# Mutating a minibinder against a Streptomyces carrier domain-containing protein

The target is a carrier domain-containing protein from Streptomyces, or possibly one domain of it.

Target sequence: MTREAVLAELEIRVRTVLGTRVGPELARDLPADARFDEIGIDSLDVVLVLAELEQRDAANTLTGKDLREAADCIDSLVRHLAERHG

Starting binder sequence: KFNWDIIDLVYELRENKSASAKLRRLIQLFKRRAESATSEEERREAEEEFLEMLKELLKEEKEEEEEEEEA

The two are predicted to dock like this:
Amino acid sequence: MTREAVLAELEIRVRTVLGTRVGPELARDLPADARFDEIGIDSLDVVLVLAELEQRDAANTLTGKDLREAADCIDSLVRHLAERHG
Amino acid sequence: KFNWDIIDLVYELRENKSASAKLRRLIQLFKRRAESATSEEERREAEEEFLEMLKELLKEEKEEEEEEEEA
């Protein structure tokens, strides 16, 4: 599986979990580089998303350096998750 | 209002093995609180309480670490 295919699959997973917190329409339509703090997504929502991804993927998403960088946008969550997979 | 202190506290507590189980329980508690919230005010209140409980947990863990170093 190519790196591009892995990242695309992880983005789908991130958007699915994010949709359970903020609604599926926002999660589908939000640009991947839109910062959470500019659009009203709160820190509790982001922690809950990371915790759910950790549970579903058996990955340590709540740990690792640069968690603050990971919590910035969909793209940063996807990169963080990809690093935890491999 | 995105509260970066919450992100920082979760990171510090998750890296601490003795606090990790308490952090996980706290996250599950506030997952239920967030799912039950019916207004933006209730969501904000839950986030503020989560922040306060994270601070308390970190304070307790730091006190335990200091006691071990002094002993």
């Amino acid at each position: 599986m190519t790196r591009e295919a892995v990242l695309a699959e992880l983005e789908i997973r991130v958007r699915t979990v994010l949709g359970t917190r903020v609604g599926p329409e926002l999660a589908r339509d939000l640009p991947a580089d839109a910062r959470f703090d500019e659009i009203g997504i709160d820190s509790l929502d982001v922690v809950l998303v990371l915790a759910e991804l950790e549970q579903r993927d058996a990955a340590n998403t709540l740990t690792g350096k640069d968690l603050r960088e990971a919590a910035d946008c969909i793209d940063s969550l996807v990169r963080h998750l990809a690093e935890r997979h491999g | 209002k995105f509260n970066w202190d919450i992100i920082d506290l979760v990171y510090e507590l998750r890296e601490n093995k003795s606090a990790s189980a308490k952090l996980r329980r706290l996250i599950q508690l506030f997952k239920r609180r967030a799912e039950s919230a019916t207004s933006e005010e209730e969501r904000r209140e839950a986030e503020e309480e989560f922040l306060e409980m994270l601070k308390e947990l970190l304070k307790e863990e730091k006190e335990e670490e200091e006691e071990e170093e002094e002993a």

All structures and binding outcomes described here are computed predictions, and none has been measured.

1. Under p.Ile7Val and p.Tyr11Glu, the interface is predicted to become weaker than in the starting design, which remains the running best. On the binder's first helix, Ile7 rests against target Leu67, Arg68 and Ala71, and Tyr11 against target Gly64 and Leu67. The variant has no reliable bound structure, but both mutations remove nonpolar surface, which may leave this patch poorly covered.

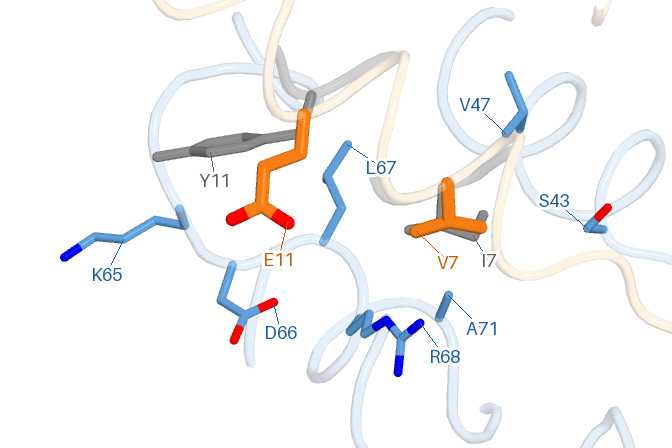
Mutations p.Ile7Val and p.Tyr11Glu near target Leu67, Arg68 and Ala71, with old side chains in gray, new ones in orange and target residues in blue. In every panel, a dashed line is a polar contact in that particular model; the text follows the consensus of the predictions, so the two can differ.

2. As for p.Asn3His with p.Ile27Ala, this variant is expected to bind more loosely than the running best. Binder Asn3, in the opening loop, hydrogen-bonds through its backbone to target Ser43, while binder Ile27, on the second helix, meets target Val47. The new contacts are uncertain. Alanine may be too short to reach the valine, though histidine could also be responsible.

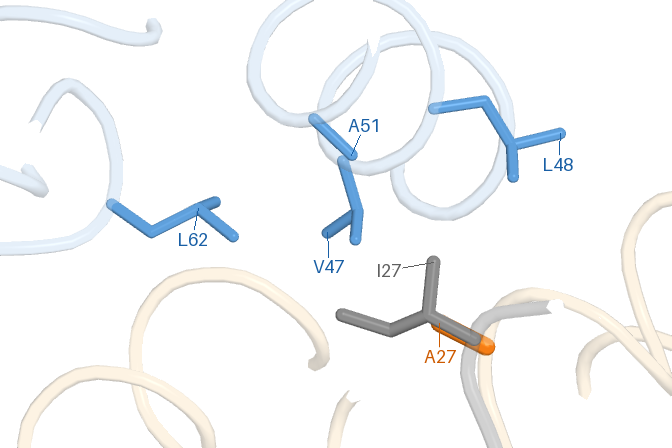
Mutation p.Ile27Ala, overlaid on the earlier design's pose, near target Val47, Leu48, Ala51 and Leu62.

3. With p.Phe2His and p.Ile6Arg applied, predicted binding is greatly reduced. Binder Phe2 nestles among target Phe36, Asp37, Ile41, Asp42, Ser43 and Val46, and binder Ile6 leans on target Ser43 from the first helix. No dependable pose emerges, perhaps because polar or charged groups are costly to bury where these hydrophobic side chains sat.

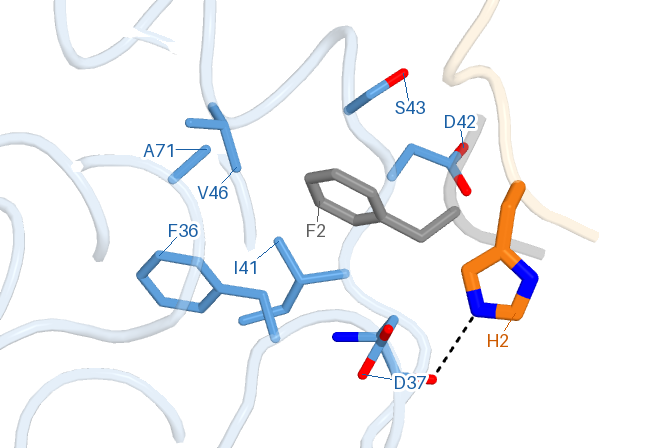
Mutation p.Phe2His among target Phe36, Asp37, Ile41 and Val46.

4. Introducing p.Asn3Lys is predicted to lower binding sharply, and the variant's placement becomes uncertain. Binder Asn3 bonds to target Ser43 through its backbone, which lysine also has, so that contact alone does not explain the loss. The asparagine side chain may help shape the turn into the first helix.

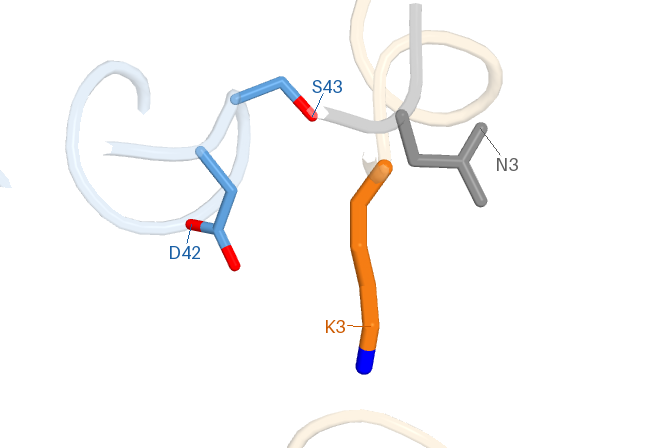
Mutation p.Asn3Lys beside target Asp42 and Ser43.

5. Under p.Ile7Lys and p.Phe30Trp, the modelled interface becomes much weaker, with no trustworthy pose. Lysine brings a positive charge to where binder Ile7 met target Leu67, Ala71 and the positively charged Arg68. Tryptophan enlarges a second-helix residue that only grazed target Leu44. Repulsion, crowding or both could account for the result.

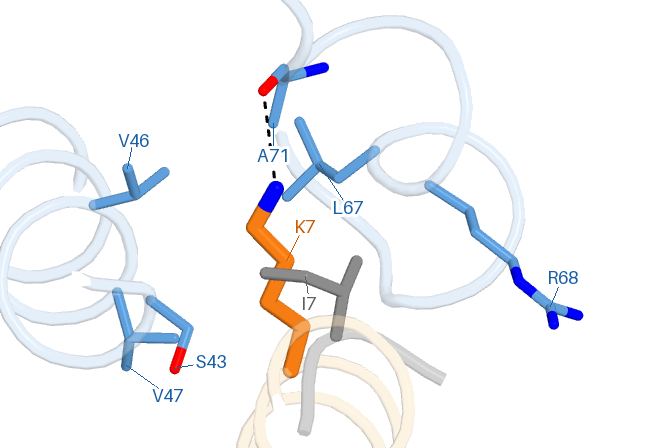
Mutation p.Ile7Lys near target Leu67, Arg68 and Ala71.

6. As for p.Lys1Trp, the variant is expected to bind far more loosely. Lys1, at the tip of the binder's opening loop, has no lasting contact with the target, and the tryptophan variant cannot be placed reliably. The contacts offer no explanation here.

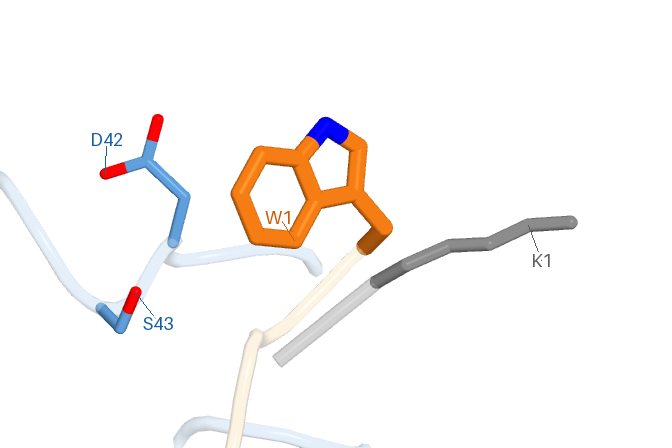
Mutation p.Lys1Trp near target Asp42 and Ser43.

7. With p.Phe2Met applied, computed binding is greatly reduced. Methionine keeps binder position 2 hydrophobic, yet the variant finds no convincing pose. Since this mutation stands alone, it suggests that the site around target Phe36, Ile41 and Val46 needs the broad, rigid shape of the phenyl ring as well as its nonpolar character.

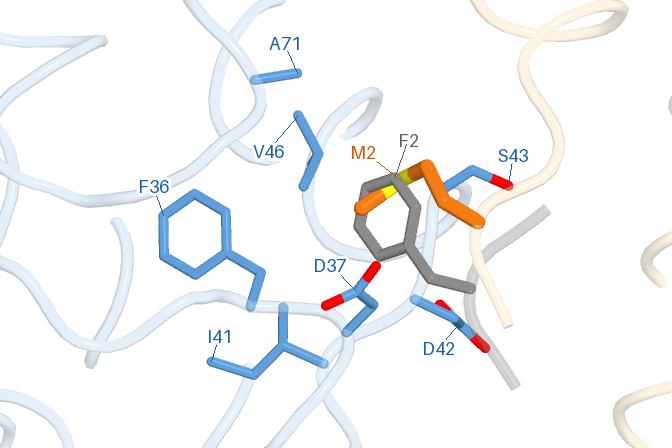
Mutation p.Phe2Met among target Phe36, Ile41 and Val46.

8. Introducing p.Asp8Tyr and p.Glu15Tyr is predicted to lower binding steeply. Along the binder's first helix, Asp8 forms a salt bridge with target Arg68, and Glu15 hydrogen-bonds to the backbone of target Gly64. Where the tyrosines would sit is unclear, but bulky neutral rings are probably poor substitutes for these carboxylates.

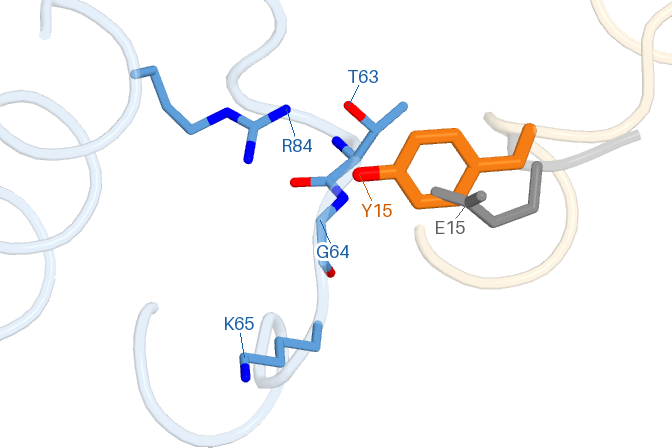
Mutation p.Glu15Tyr, overlaid on the earlier design's pose, near target Thr63, Gly64 and Lys65.

9. Under p.Phe30Pro, the interface is expected to become much weaker, and the bound arrangement is unresolved. Binder Phe30 only brushes target Leu44, so little direct contact is at stake. Proline lacks the backbone hydrogen that a helix relies on, making distortion of the second helix a likelier cause.

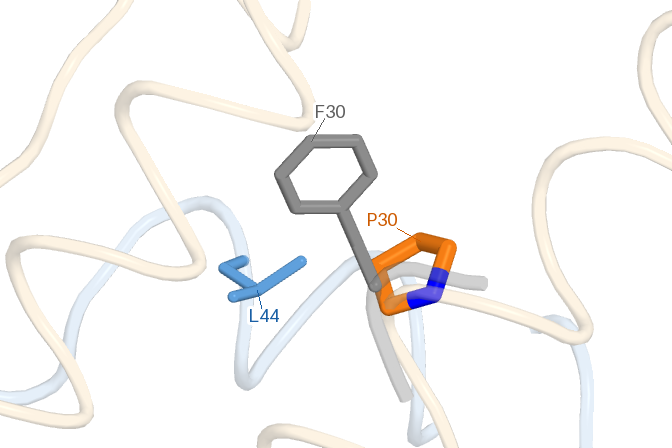
Mutation p.Phe30Pro beside target Leu44.

10. As for p.Glu41Lys with p.Glu47Gln, the variant is predicted to bind more tightly, and it replaces the starting design as the running best. On the binder's third helix, Glu47 lay against the similarly charged target Asp42 while hydrogen-bonding to the backbone of target Ser43. Neutral Gln47 keeps both contacts and also bonds to the backbone of target Leu44. Elsewhere, binder Tyr11 gains contact with target Lys65. Relief of repulsion is a plausible reason, although binder position 41, which has no stable target contact in either form, could contribute through overall charge.

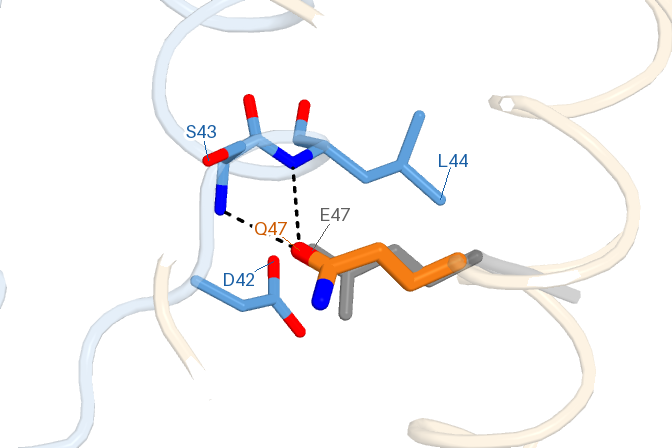
Mutation p.Glu47Gln beside target Asp42, Ser43 and Leu44.

11. With p.Ile7Phe and p.Glu35Asp applied, predicted binding is enhanced, and both mutations are carried forward. In the running best, binder Ile7 touched target Leu67 and Ala71; Phe7 also reaches target Ser43, Val46, Val47 and Arg68. Binder Asp35, on the second helix, preserves the salt bridge to target Arg21. In addition, binder Phe2 picks up target Ile41, and binder Asp5 pairs with target Arg68. Fuller packing by the ring seems the likeliest cause, though neither mutation is tested alone.

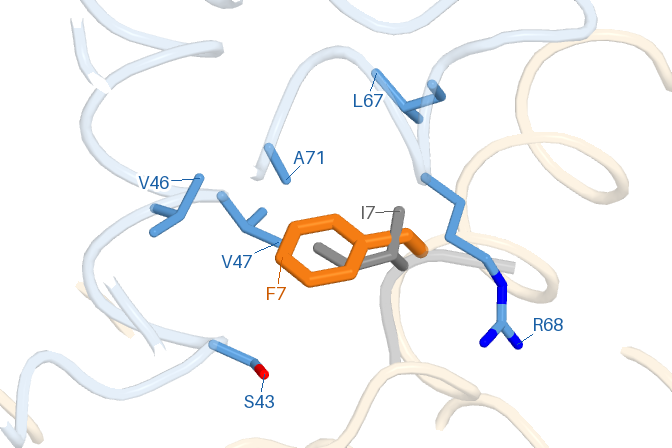
Mutation p.Ile7Phe among target Ser43, Val46, Val47, Leu67, Arg68 and Ala71.

12. Introducing p.Asp8Glu and p.Arg43Trp is expected to lower binding sharply, so neither is kept. Binder Asp8 pairs with target Arg68, and binder Arg43, on the third helix, with target Asp45. The variant yields no reliable complex. Tryptophan cannot form a salt bridge, and the longer glutamate may misplace its charge.

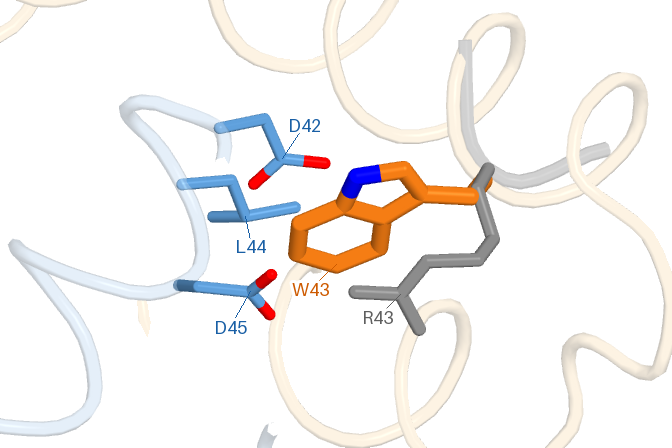
Mutation p.Arg43Trp, overlaid on the earlier design's pose, near target Asp42, Leu44 and Asp45.

13. Under p.Phe2Arg, p.Phe7Thr, p.Tyr11Gln and p.Gln47Val, the computed interface becomes much weaker, and its geometry is uncertain. The binder loses the rings that met target Phe36, Val46 and Leu67, along with the tyrosine lying across target Thr63 to Lys65. Valine also cannot reproduce glutamine's hydrogen bonds to the backbone of target Ser43 and Leu44. Any of these losses could matter.

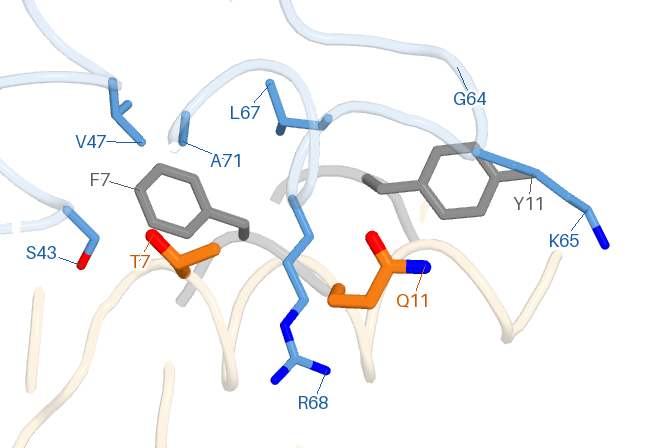
Mutations p.Phe7Thr and p.Tyr11Gln near target Val47, Gly64, Lys65 and Leu67.

14. As for p.Arg14Met, the variant is predicted to bind more tightly and becomes the running best. Binder Arg14, on the first helix, formed a salt bridge with target Glu54 and lay against target Leu62 and Thr63. Methionine gives up the bridge and keeps the packing. This suggests that a nonpolar chain suits the spot, perhaps because the bridge did not repay the cost of shielding arginine from water.

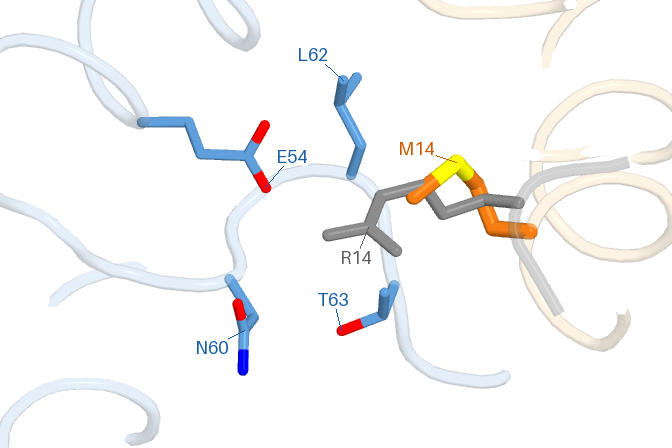
Mutation p.Arg14Met near target Glu54, Leu62 and Thr63.

15. With p.Ser20Arg and p.Thr38Arg applied, predicted binding is roughly maintained, and the running best stands. Binder position 20 lies on the second helix and position 38 in the loop after it. Neither engages the target consistently before or after mutation, which fits the neutral result.

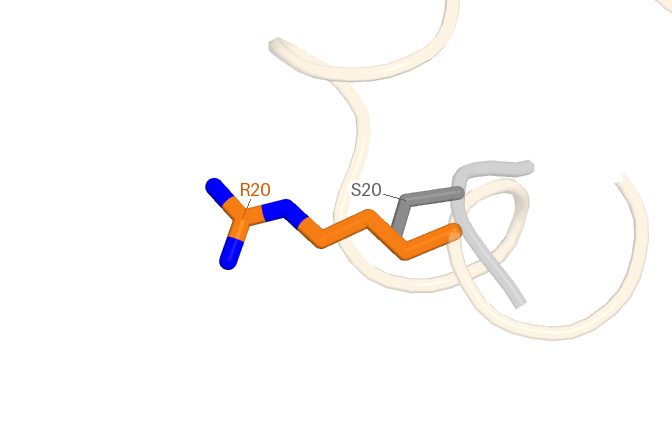
Mutation p.Ser20Arg, with no target residue near enough to be drawn.

16. Introducing p.Lys1Ser, p.Leu13Ile, p.Ser20Arg and p.Phe30Met is expected to raise binding, and all four are carried forward. Binder Ser1 now grazes target Asp42, and binder Arg20 grazes target Thr63, where their predecessors had no lasting contact. Binder Met30 rests on target Leu44, as Phe30 did in the running best, while position 13 on the first helix still has no regular partner. These small shifts do not clearly explain the gain or single out a mutation.

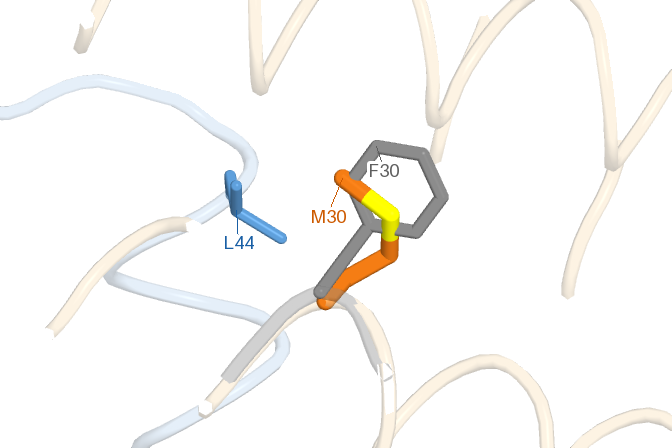
Mutation p.Phe30Met beside target Leu44.

17. Under p.Asn3Asp and p.Arg24Met, the modelled interface becomes weaker, and the variant is set aside. Binder Arg24, on the second helix, forms a salt bridge with target Glu54 in the running best; methionine trades it for contact with target Leu62. Binder Asp3 retains the backbone bond to target Ser43 but adds negative charge near target Asp42. Either the lost bridge or the added charge may be to blame.

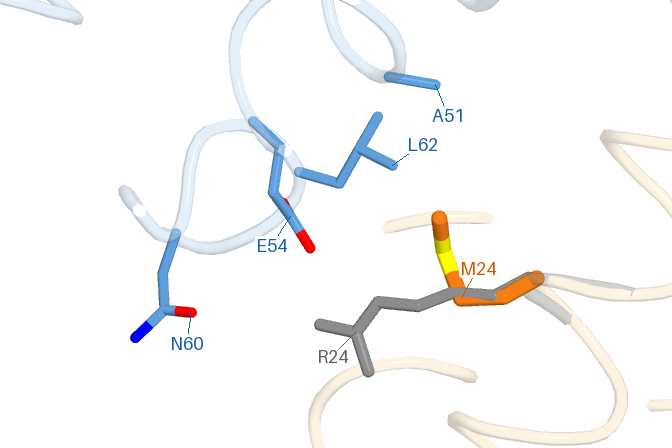
Mutation p.Arg24Met near target Glu54 and Leu62.

18. As for p.Arg43Lys, the variant is predicted to bind much like the running best and is not adopted. In this design binder Arg43 only skims target Asp42, and lysine does the same. Keeping the positive charge at such a marginal contact probably changes little.

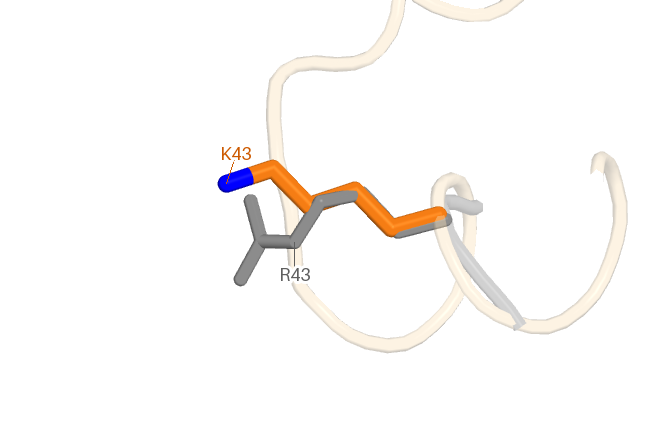
Mutation p.Arg43Lys, with no target residue close enough to appear.

19. With p.Ile6His and p.Arg24Ser applied, predicted binding is reduced, so the running best stays. Binder His6 replaces packing against target Ser43 with a hydrogen bond, while binder Ser24 loses the bridge to target Glu54. Other binder residues adjust: Ser1 gains backbone bonds to target Asp42 and Ser43, and Gln47 shifts its bond from the backbone of target Ser43 to the side chain. Binder Phe2 loses target Ile41, and binder Trp4 loses its backbone bond to target Arg68. The new hydrogen bonds apparently do not offset the losses.

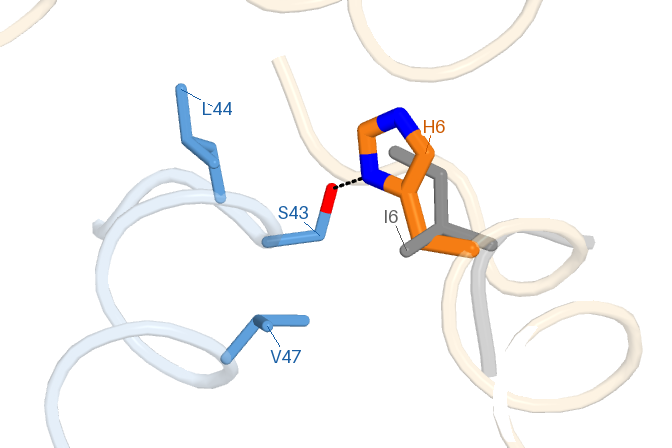
Mutation p.Ile6His near target Ser43, Leu44 and Val47.

The best design overall is variant 16, which is predicted to bind far better than the start. It carries p.Lys1Ser, p.Ile7Phe, p.Leu13Ile, p.Arg14Met, p.Ser20Arg, p.Phe30Met, p.Glu35Asp, p.Glu41Lys and p.Glu47Gln, and its interface is modelled with confidence.

Final binder sequence: SFNWDIFDLVYEIMENKSARAKLRRLIQLMKRRADSATSEKERREAQEEFLEMLKELLKEEKEEEEEEEEA

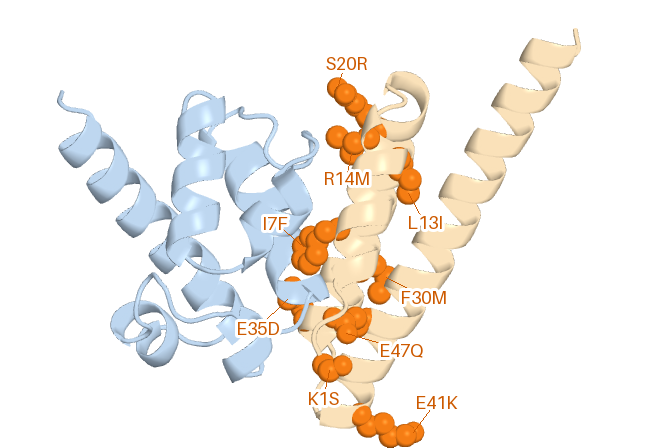
The whole final complex, with the target in pale blue, the binder in pale orange and side chains that differ from the start as orange spheres.

For this target, the predictions favor a binder built around aromatic packing: Phe2 against target Phe36, Ile41 and Val46, and Phe7 across target Val46, Val47, Leu67 and Ala71. Binder Trp4, Ile6, Val10, Tyr11 and Met14 extend this largely nonpolar surface, with methionine preferred to arginine beside target Leu62. Binder Ile27, Met30 and Phe50 cover target Leu44 and Val47.

Around that core, the favored design has neutral Gln47 bonding to the target backbone beside target Asp42, and it keeps Asn3 in the opening loop. Binder Asp8, Arg24 and Asp35 supply opposite charges to target Arg68, Glu54 and Arg21, respectively, although none of these bridges is tested in isolation. The predictions argue against replacing Phe2, putting small or polar residues at binder position 7, and placing acidic side chains near target Asp42. They also disfavor tryptophan at binder position 1, lysine at position 3 and proline at position 30.